# Designing a minibinder against a GYD domain-containing protein

The target, a GYD domain-containing protein from a Betaproteobacteria bacterium: MPLYVVQMFYATLKESAPLVAEAKSAVAALSKNDFILMGFGEHTSAIAFVSNEPEANMTAQFGRIRGDRFSLVAFEAAWFLGGNLPKPASDWLERHKPSPFKGG

The starting binder, 90 residues long: MTRRERRRFARELRRAFRRLLRRFGPSRLRTRRFQRAVKRMVDRVAARFGVPAFDLLFARSPDGREVTLFVILPEPDGSSYVISIRIRLS

This is the structural model for those sequences.
């Protein structure tokens, strides 16, 4: 199942909560509630999720959230290099990462 | 790290990452060699800024024309700070 990241952009961190809530709702629908919040930056945040939905459905769902002070961009994950942060997000990403280099 | 220091860190990461993208080209971005090169680059820049640990996630846009490197840093309160470096491929 492909791993995706939706990136959210906002003017200030105070404005992030409603956008993140809407993005979580859309991601929950696209992923059957299998996702993790990666964290927050000053003007951006990201949610990682797994989905078999067509990318057109993702574009439609995320397009409904867009505003003049917000934007969302979805990317397909190519690789993850983690295990350095003792956090639920790192564990989740390690379990769902694309892995062309499987050891067995 | 202060806000200003994080912005400088992100700027240096962007410059270095852009150079790696030019060196490897778009067909080699899923290789272990590219992964290791990115890890080495981030280690080097992180050491300059006193960043002790990070996770990396590399992703591509659906049309393949953009890539993003996410650098995920620990916060003292147990949360994560996300730096996103988005580059349009020529």
């Amino acid at each position: 199942m492909p791993l995706y990241v939706v990136q959210m952009f906002y003017a200030t961190l105070k404005e992030s909560a409603p956008l993140v809530a809407e993005a979580k709702s859309a991601v929950a629908a696209l992923s059957k509630n299998d996702f993790i919040l990666m964290g927050f930056g000053e003007h951006t945040s990201a949610i990682a999720f797994v989905s078999n939905e067509p990318e057109a459905n993702m574009t439609a769902q995320f397009g409904r959230i867009r505003g003049d002070r917000f934007s969302l961009v979805a990317f397909e994950a190519a690789w993850f290099l983690g295990g350095n942060l003792p956090k639920p997000a790192s564990d989740w990403l390690e379990r769902h990462k694309p892995s062309p280099f499987k050891g067995g | 790290m202060t806000r200003r220091e994080r912005r400088r860190f992100a700027r240096e990461l962007r410059r270095a990452f852009r150079r790696l993208l030019r060196r490897f080209g778009p067909s080699r971005l899923r290789t272990r060699r590219f992964q290791r090169a990115v890890k080495r680059m981030v280690d080097r820049v992180a050491a300059r800024f006193g960043v002790p640990a990070f996770d990396l996630l590399f992703a591509r846009s659906p049309d393949g024309r953009e890539v993003t490197l996410f650098v995920i840093l620990p916060e003292p309160d147990g949360s994560s700070y996300v730096i996103s470096i988005r580059i349009r491929l020529s």

The binder's first strand pairs with the target strand running from Glu76 to Leu81, and its third strand pairs with target Phe40. Its second helix covers target Trp79, while its first reaches target Glu42.

All structures here, and all gains, losses and ties, are computational estimates rather than measurements. Each candidate alters the parent, the best binder so far, and is compared with it.

## 1. Asp55→Tyr

This change is predicted to destabilize the complex greatly. In the binder's first strand, Asp55 hydrogen-bonds to target Ser90 and the backbone of target Gly83 and Asn84. Tyrosine reaches target Leu93 but makes none of these bonds, suggesting that a compact carboxylate suits this loop better than a ring.

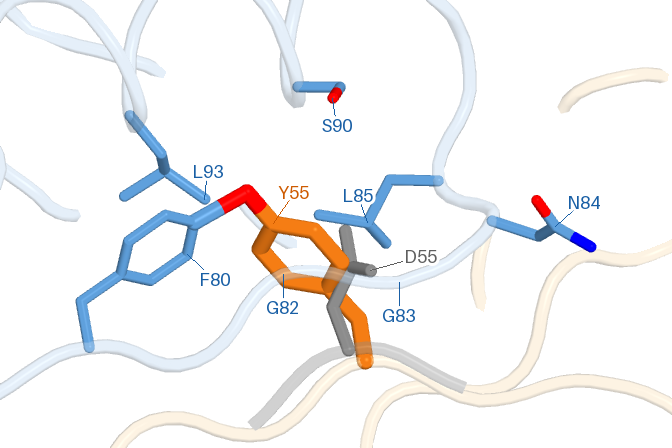
Asp55→Tyr near target Gly83, Asn84, Ser90 and Leu93, with the old side chain gray, the new one orange and target residues blue. Each close-up shows one of several predicted models, with close polar atoms joined by dashes; the text follows the consensus of the predictions, so the two can differ.

## 2. Gln35→Asp

The candidate ranks far worse. Gln35, in the second helix, rests against target Trp79 and Phe101. Aspartate keeps both contacts and hydrogen-bonds to that tryptophan, but binder residues 29, 30 and 32 lose their contacts. A short, charged side chain may sit poorly among these aromatic rings.

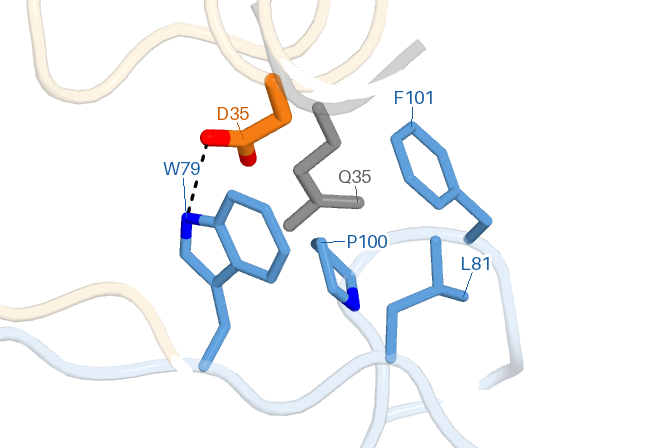
Gln35→Asp beside target Trp79 and Phe101.

## 3. Arg3→Thr + Pro62→Asn

The ranking is essentially unchanged, so the parent stays. In the first helix, threonine gives up Arg3's salt bridge to target Glu42. In the loop after the first strand, Asn62 adds a hydrogen bond to target Glu55, which proline only touched. The effects may cancel, or both may be small.

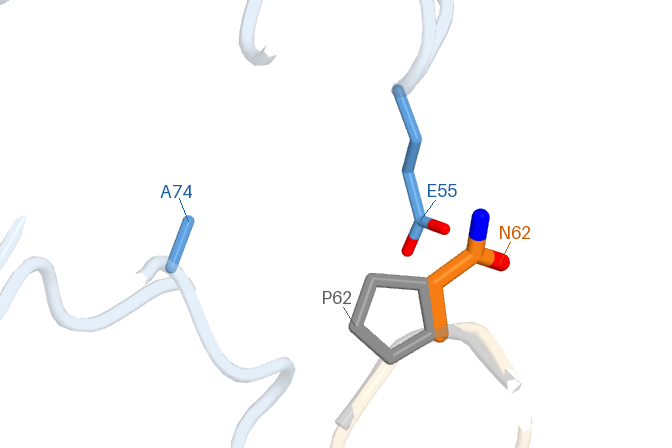
Pro62→Asn with target Glu55 and Ala74.

## 4. Ala59→Pro + Ser84→Glu

Predicted binding is much worse, and the model cannot place the binder reliably. In the parent, Ala59 touches target Phe75 and Ser84 hydrogen-bonds to target Gln7. Proline could distort the first strand, or glutamate could crowd the interface beneath the third; the pair does not separate these possibilities.

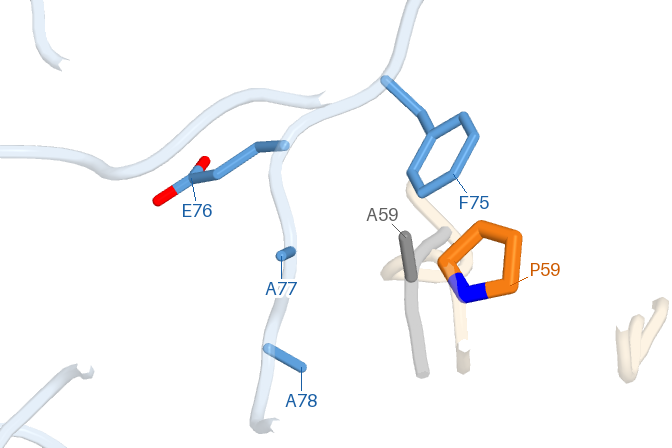
Ala59→Pro alongside target residues Phe75 to Ala78.

## 5. Leu57→Met + Phe70→Gln

This pair also ranks far below the parent. Methionine keeps Leu57's contacts with target Val5, Met38 and Phe80 and adds target Ala77. In the second strand, Phe70 covers target Val5, Gln7, Met38 and Ala46, whereas glutamine retains only Gln7. Lost hydrophobic cover is a plausible cause, though neither change is tested alone.

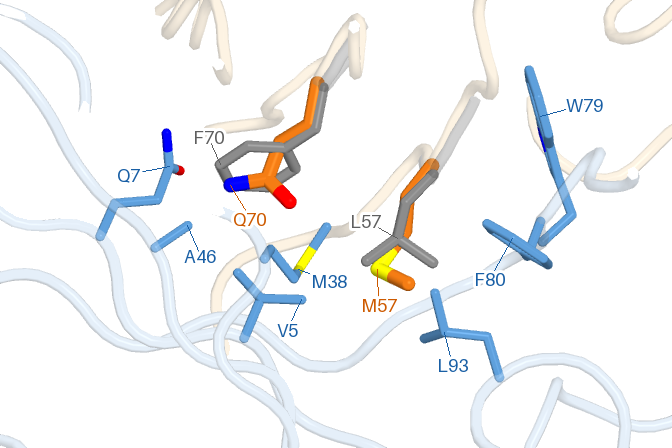
Leu57→Met + Phe70→Gln near target Val5, Gln7, Met38, Ala46 and Phe80.

## 6. Gln35→Tyr

Tyrosine is predicted to destabilize the complex. It meets target Trp79 and Phe101 as glutamine does, but binder Leu29 loses its backbone hydrogen bond to that tryptophan and binder Arg30 leaves target Ala78. The larger ring may displace the neighboring binder loop.

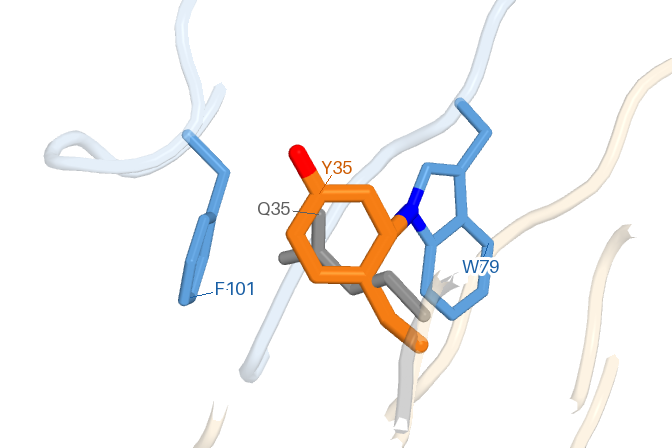
Gln35→Tyr by target Trp79 and Phe101, with the old binder laid onto the new pose.

## 7. Leu29→Arg + Ser84→Ala

The candidate ranks better and becomes the parent. Loop residue 29 keeps its backbone hydrogen bond to target Trp79, while Ala84 gives up serine's bond to target Gln7 and only grazes it. Elsewhere, binder Leu57 gains contact with target Ala77, and binder Arg86 with target Phe9. The sheet may settle more closely, but neither change can take sole credit.

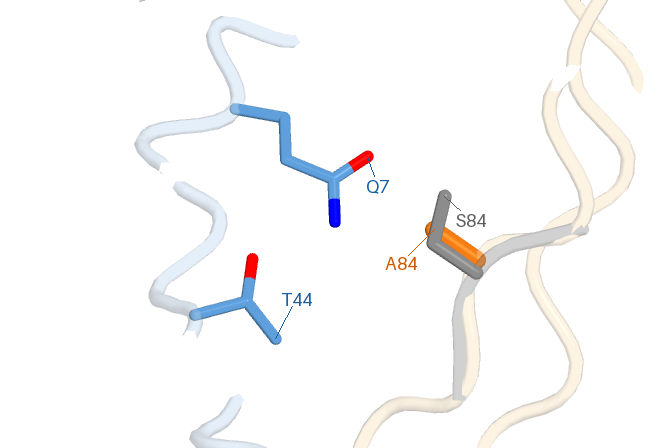
Ser84→Ala near target Gln7 and Thr44.

## 8. Gln35→Met

A large loss of binding is predicted. Methionine keeps glutamine's current contacts, target Trp79 and Leu81, and adds target Phe101. Yet binder Ser80 loses its pairing with target Phe40, and binder Arg7 its salt bridge to target Glu42. The local contacts do not explain these distant losses.

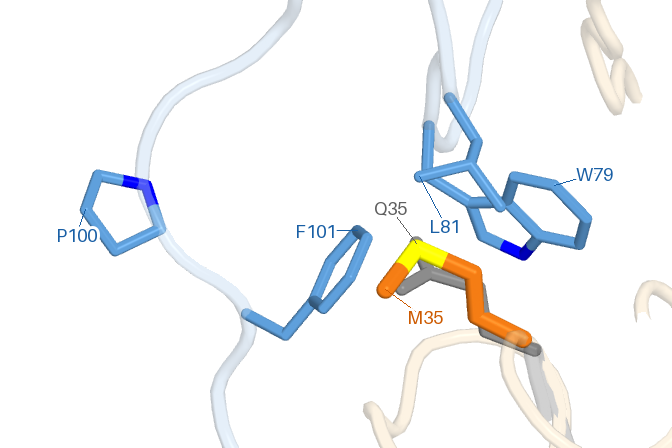
Gln35→Met among target Trp79, Leu81 and Phe101.

## 9. Pro62→Leu

Leucine is predicted to stabilize the complex, and this candidate becomes the parent. Proline touches only target Glu55; leucine also reaches target Tyr4, Met58, Ala74, Phe75 and Glu76, and forms a backbone hydrogen bond with Ala74. It appears to fill a largely hydrophobic patch while extending the strand pairing. Asparagine in candidate 3 gained neither feature.

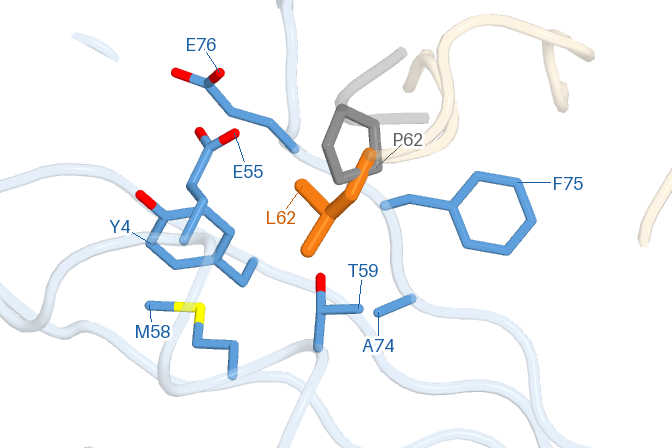
Pro62→Leu near target Tyr4, Glu55, Met58, Ala74 and Phe75.

## 10. Arg29→Ile

The two designs rank about equally, and Arg29 is retained. Either residue hydrogen-bonds to target Trp79 through the backbone, as leucine did, which probably explains why the side chain matters little.

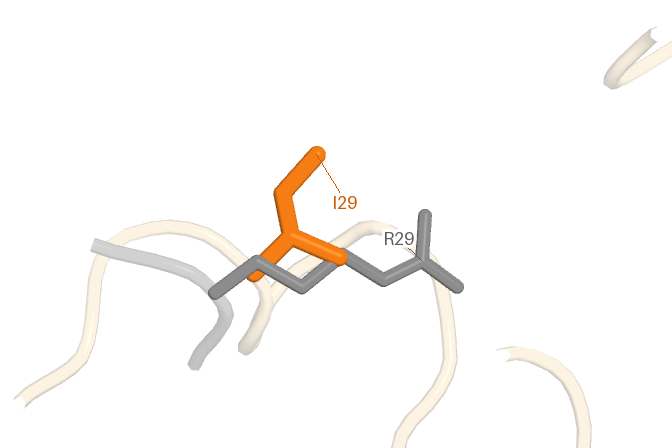
Arg29→Ile, with no target residue close enough to be drawn.

## 11. Arg7→Met + Leu56→Pro

The ranking falls steeply, and no dependable binding arrangement emerges. Methionine cannot reproduce Arg7's salt bridge to target Glu42. Leu56, in the first strand, lies against target Leu81 and pairs with its backbone, a role ill suited to proline, which lacks an amide hydrogen. Either change could be responsible.

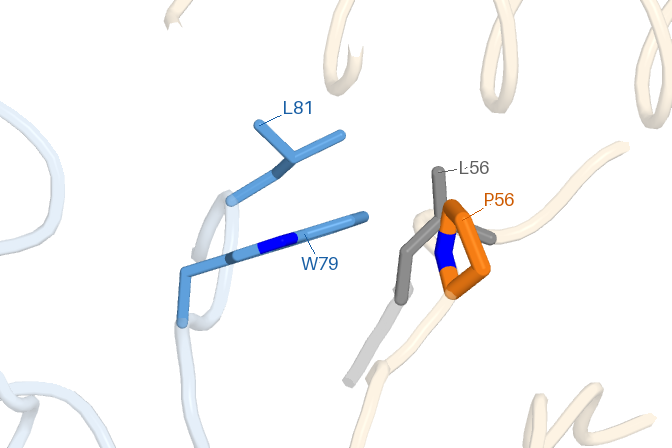
Leu56→Pro beside target Trp79 and Leu81.

## 12. Ser80→Asn

The predicted effect is neutral, leaving the parent in place. Asparagine preserves the third strand's pairing with target Phe40 and adds a hydrogen bond to the backbone of target Met38. An extra bond need not help, perhaps because it only replaces one with water.

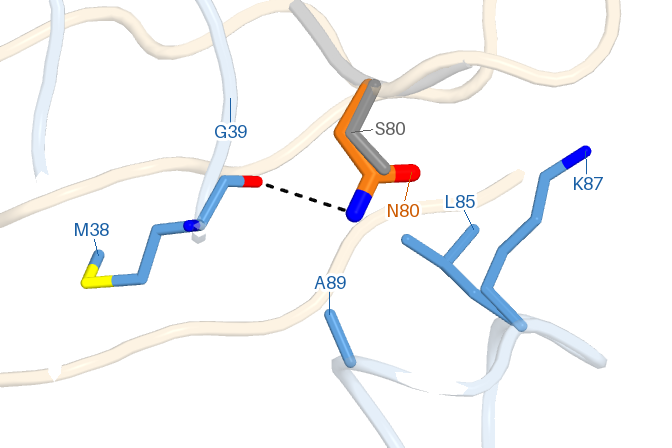
Ser80→Asn near target Met38, Gly39 and Lys87.

## 13. Leu56→Tyr

This candidate is predicted to bind far worse. Tyrosine keeps both the backbone pairing and the side-chain contact with target Leu81, so the contacts offer no explanation. The ring may simply be too bulky here.

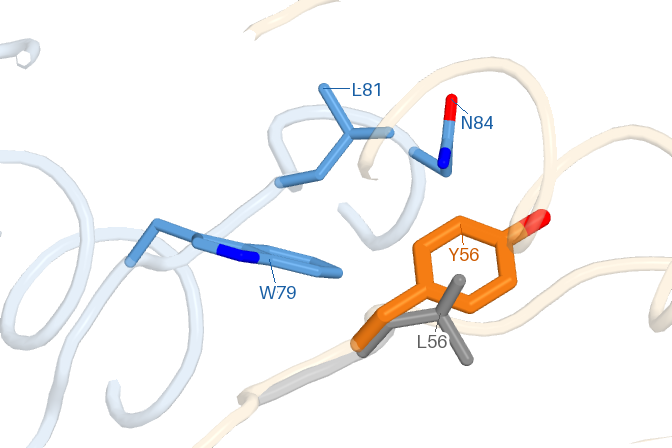
Leu56→Tyr with target Trp79, Leu81 and Asn84.

## 14. Asp55→Gly + Phe58→Gln

Together these changes are predicted to destabilize the complex severely. Glycine loses the hydrogen bond to target Ser90 and only brushes the adjacent loop. Gln58 maintains the first strand's pairing and hydrogen-bonds to target Trp79, but lacks phenylalanine's packing against target Ala78. Both the missing carboxylate and the missing ring may contribute.

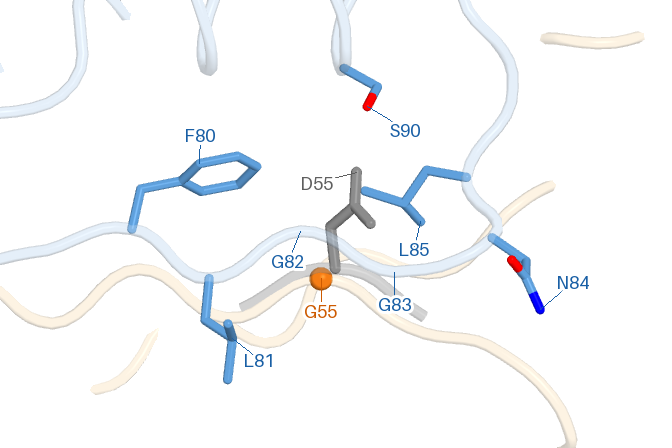
Asp55→Gly near target Phe80, Gly82, Leu85 and Ser90.

## 15. Arg32→Met + Asp55→Tyr

The pair ranks much worse, with the binder's position left uncertain. In the parent, Arg32 of the second helix touches target Phe101, and Asp55 bonds to target Ser90. Tyr55 alone was costly in candidate 1 and may suffice to explain this result; the effect of Met32 remains unknown.

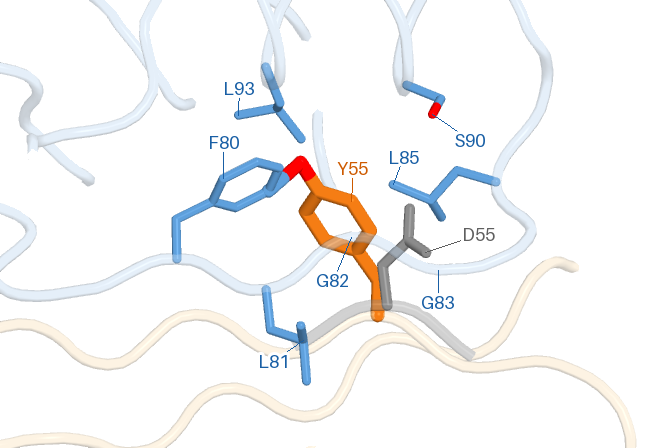
Asp55→Tyr among target Phe80, Leu85, Ser90 and Leu93.

## 16. Val38→Leu + Arg60→Pro

Predicted binding drops sharply. Val38, in the second helix, touches target Trp79, whereas leucine makes no stable target contact. Pro60 keeps a backbone hydrogen bond with target Glu76, but binder Arg3 and Arg7 lose target Glu42. A shifted helix or a strained first strand could account for the decline.

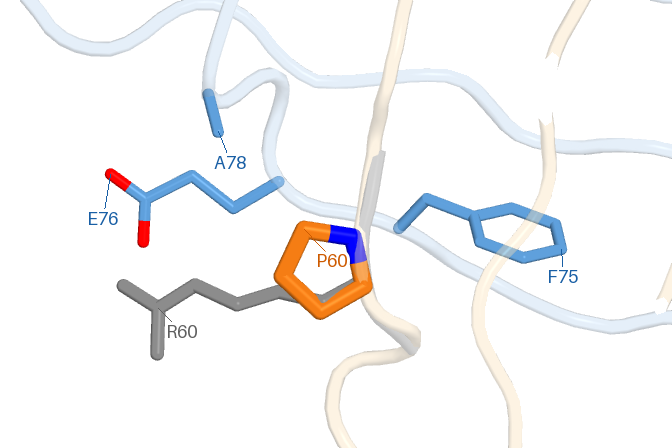
Arg60→Pro alongside target Phe75, Glu76 and Ala78.

## The final design

The best design is candidate 9, carrying Leu29→Arg + Pro62→Leu + Ser84→Ala. It ranks far better than the starting binder, and its interface is modelled with confidence.

Its sequence: MTRRERRRFARELRRAFRRLLRRFGPSRRRTRRFQRAVKRMVDRVAARFGVPAFDLLFARSLDGREVTLFVILPEPDGSSYVIAIRIRLS

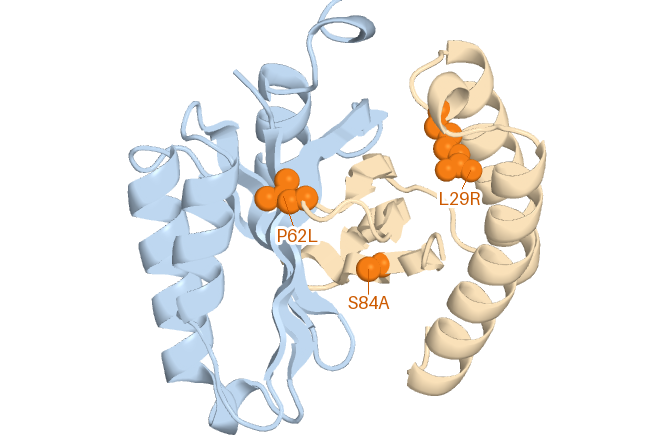
The final complex, with the target pale blue, the binder pale orange and side chains that differ from the start as orange spheres.

## What this target wants from a binder

The predictions favor backbone pairing along target residues 74 to 81, supplied by binder positions 56, 58, 60 and 62, with further pairing from positions 80 and 82 to target Phe40. Leucine at binder position 62, reaching target Tyr4 and Met58, is the only improvement traced to a single change.

They also favor keeping the binder's Asp55 as a compact hydrogen-bond acceptor near target Ser90, its Leu56 against target Leu81, and its Gln35 beside target Trp79. The aromatic binder residues Phe58 and Phe70, and the small Val38, seem worth retaining, although they are only changed in pairs. Binder position 84 accepts alanine, and positions 29 and 80 allow some variety.

The predictions argue against tyrosine at binder positions 55 and 56, and against aspartate, tyrosine or methionine at 35. Proline within the first strand is also best avoided, since every candidate containing it ranks far worse, albeit alongside another change.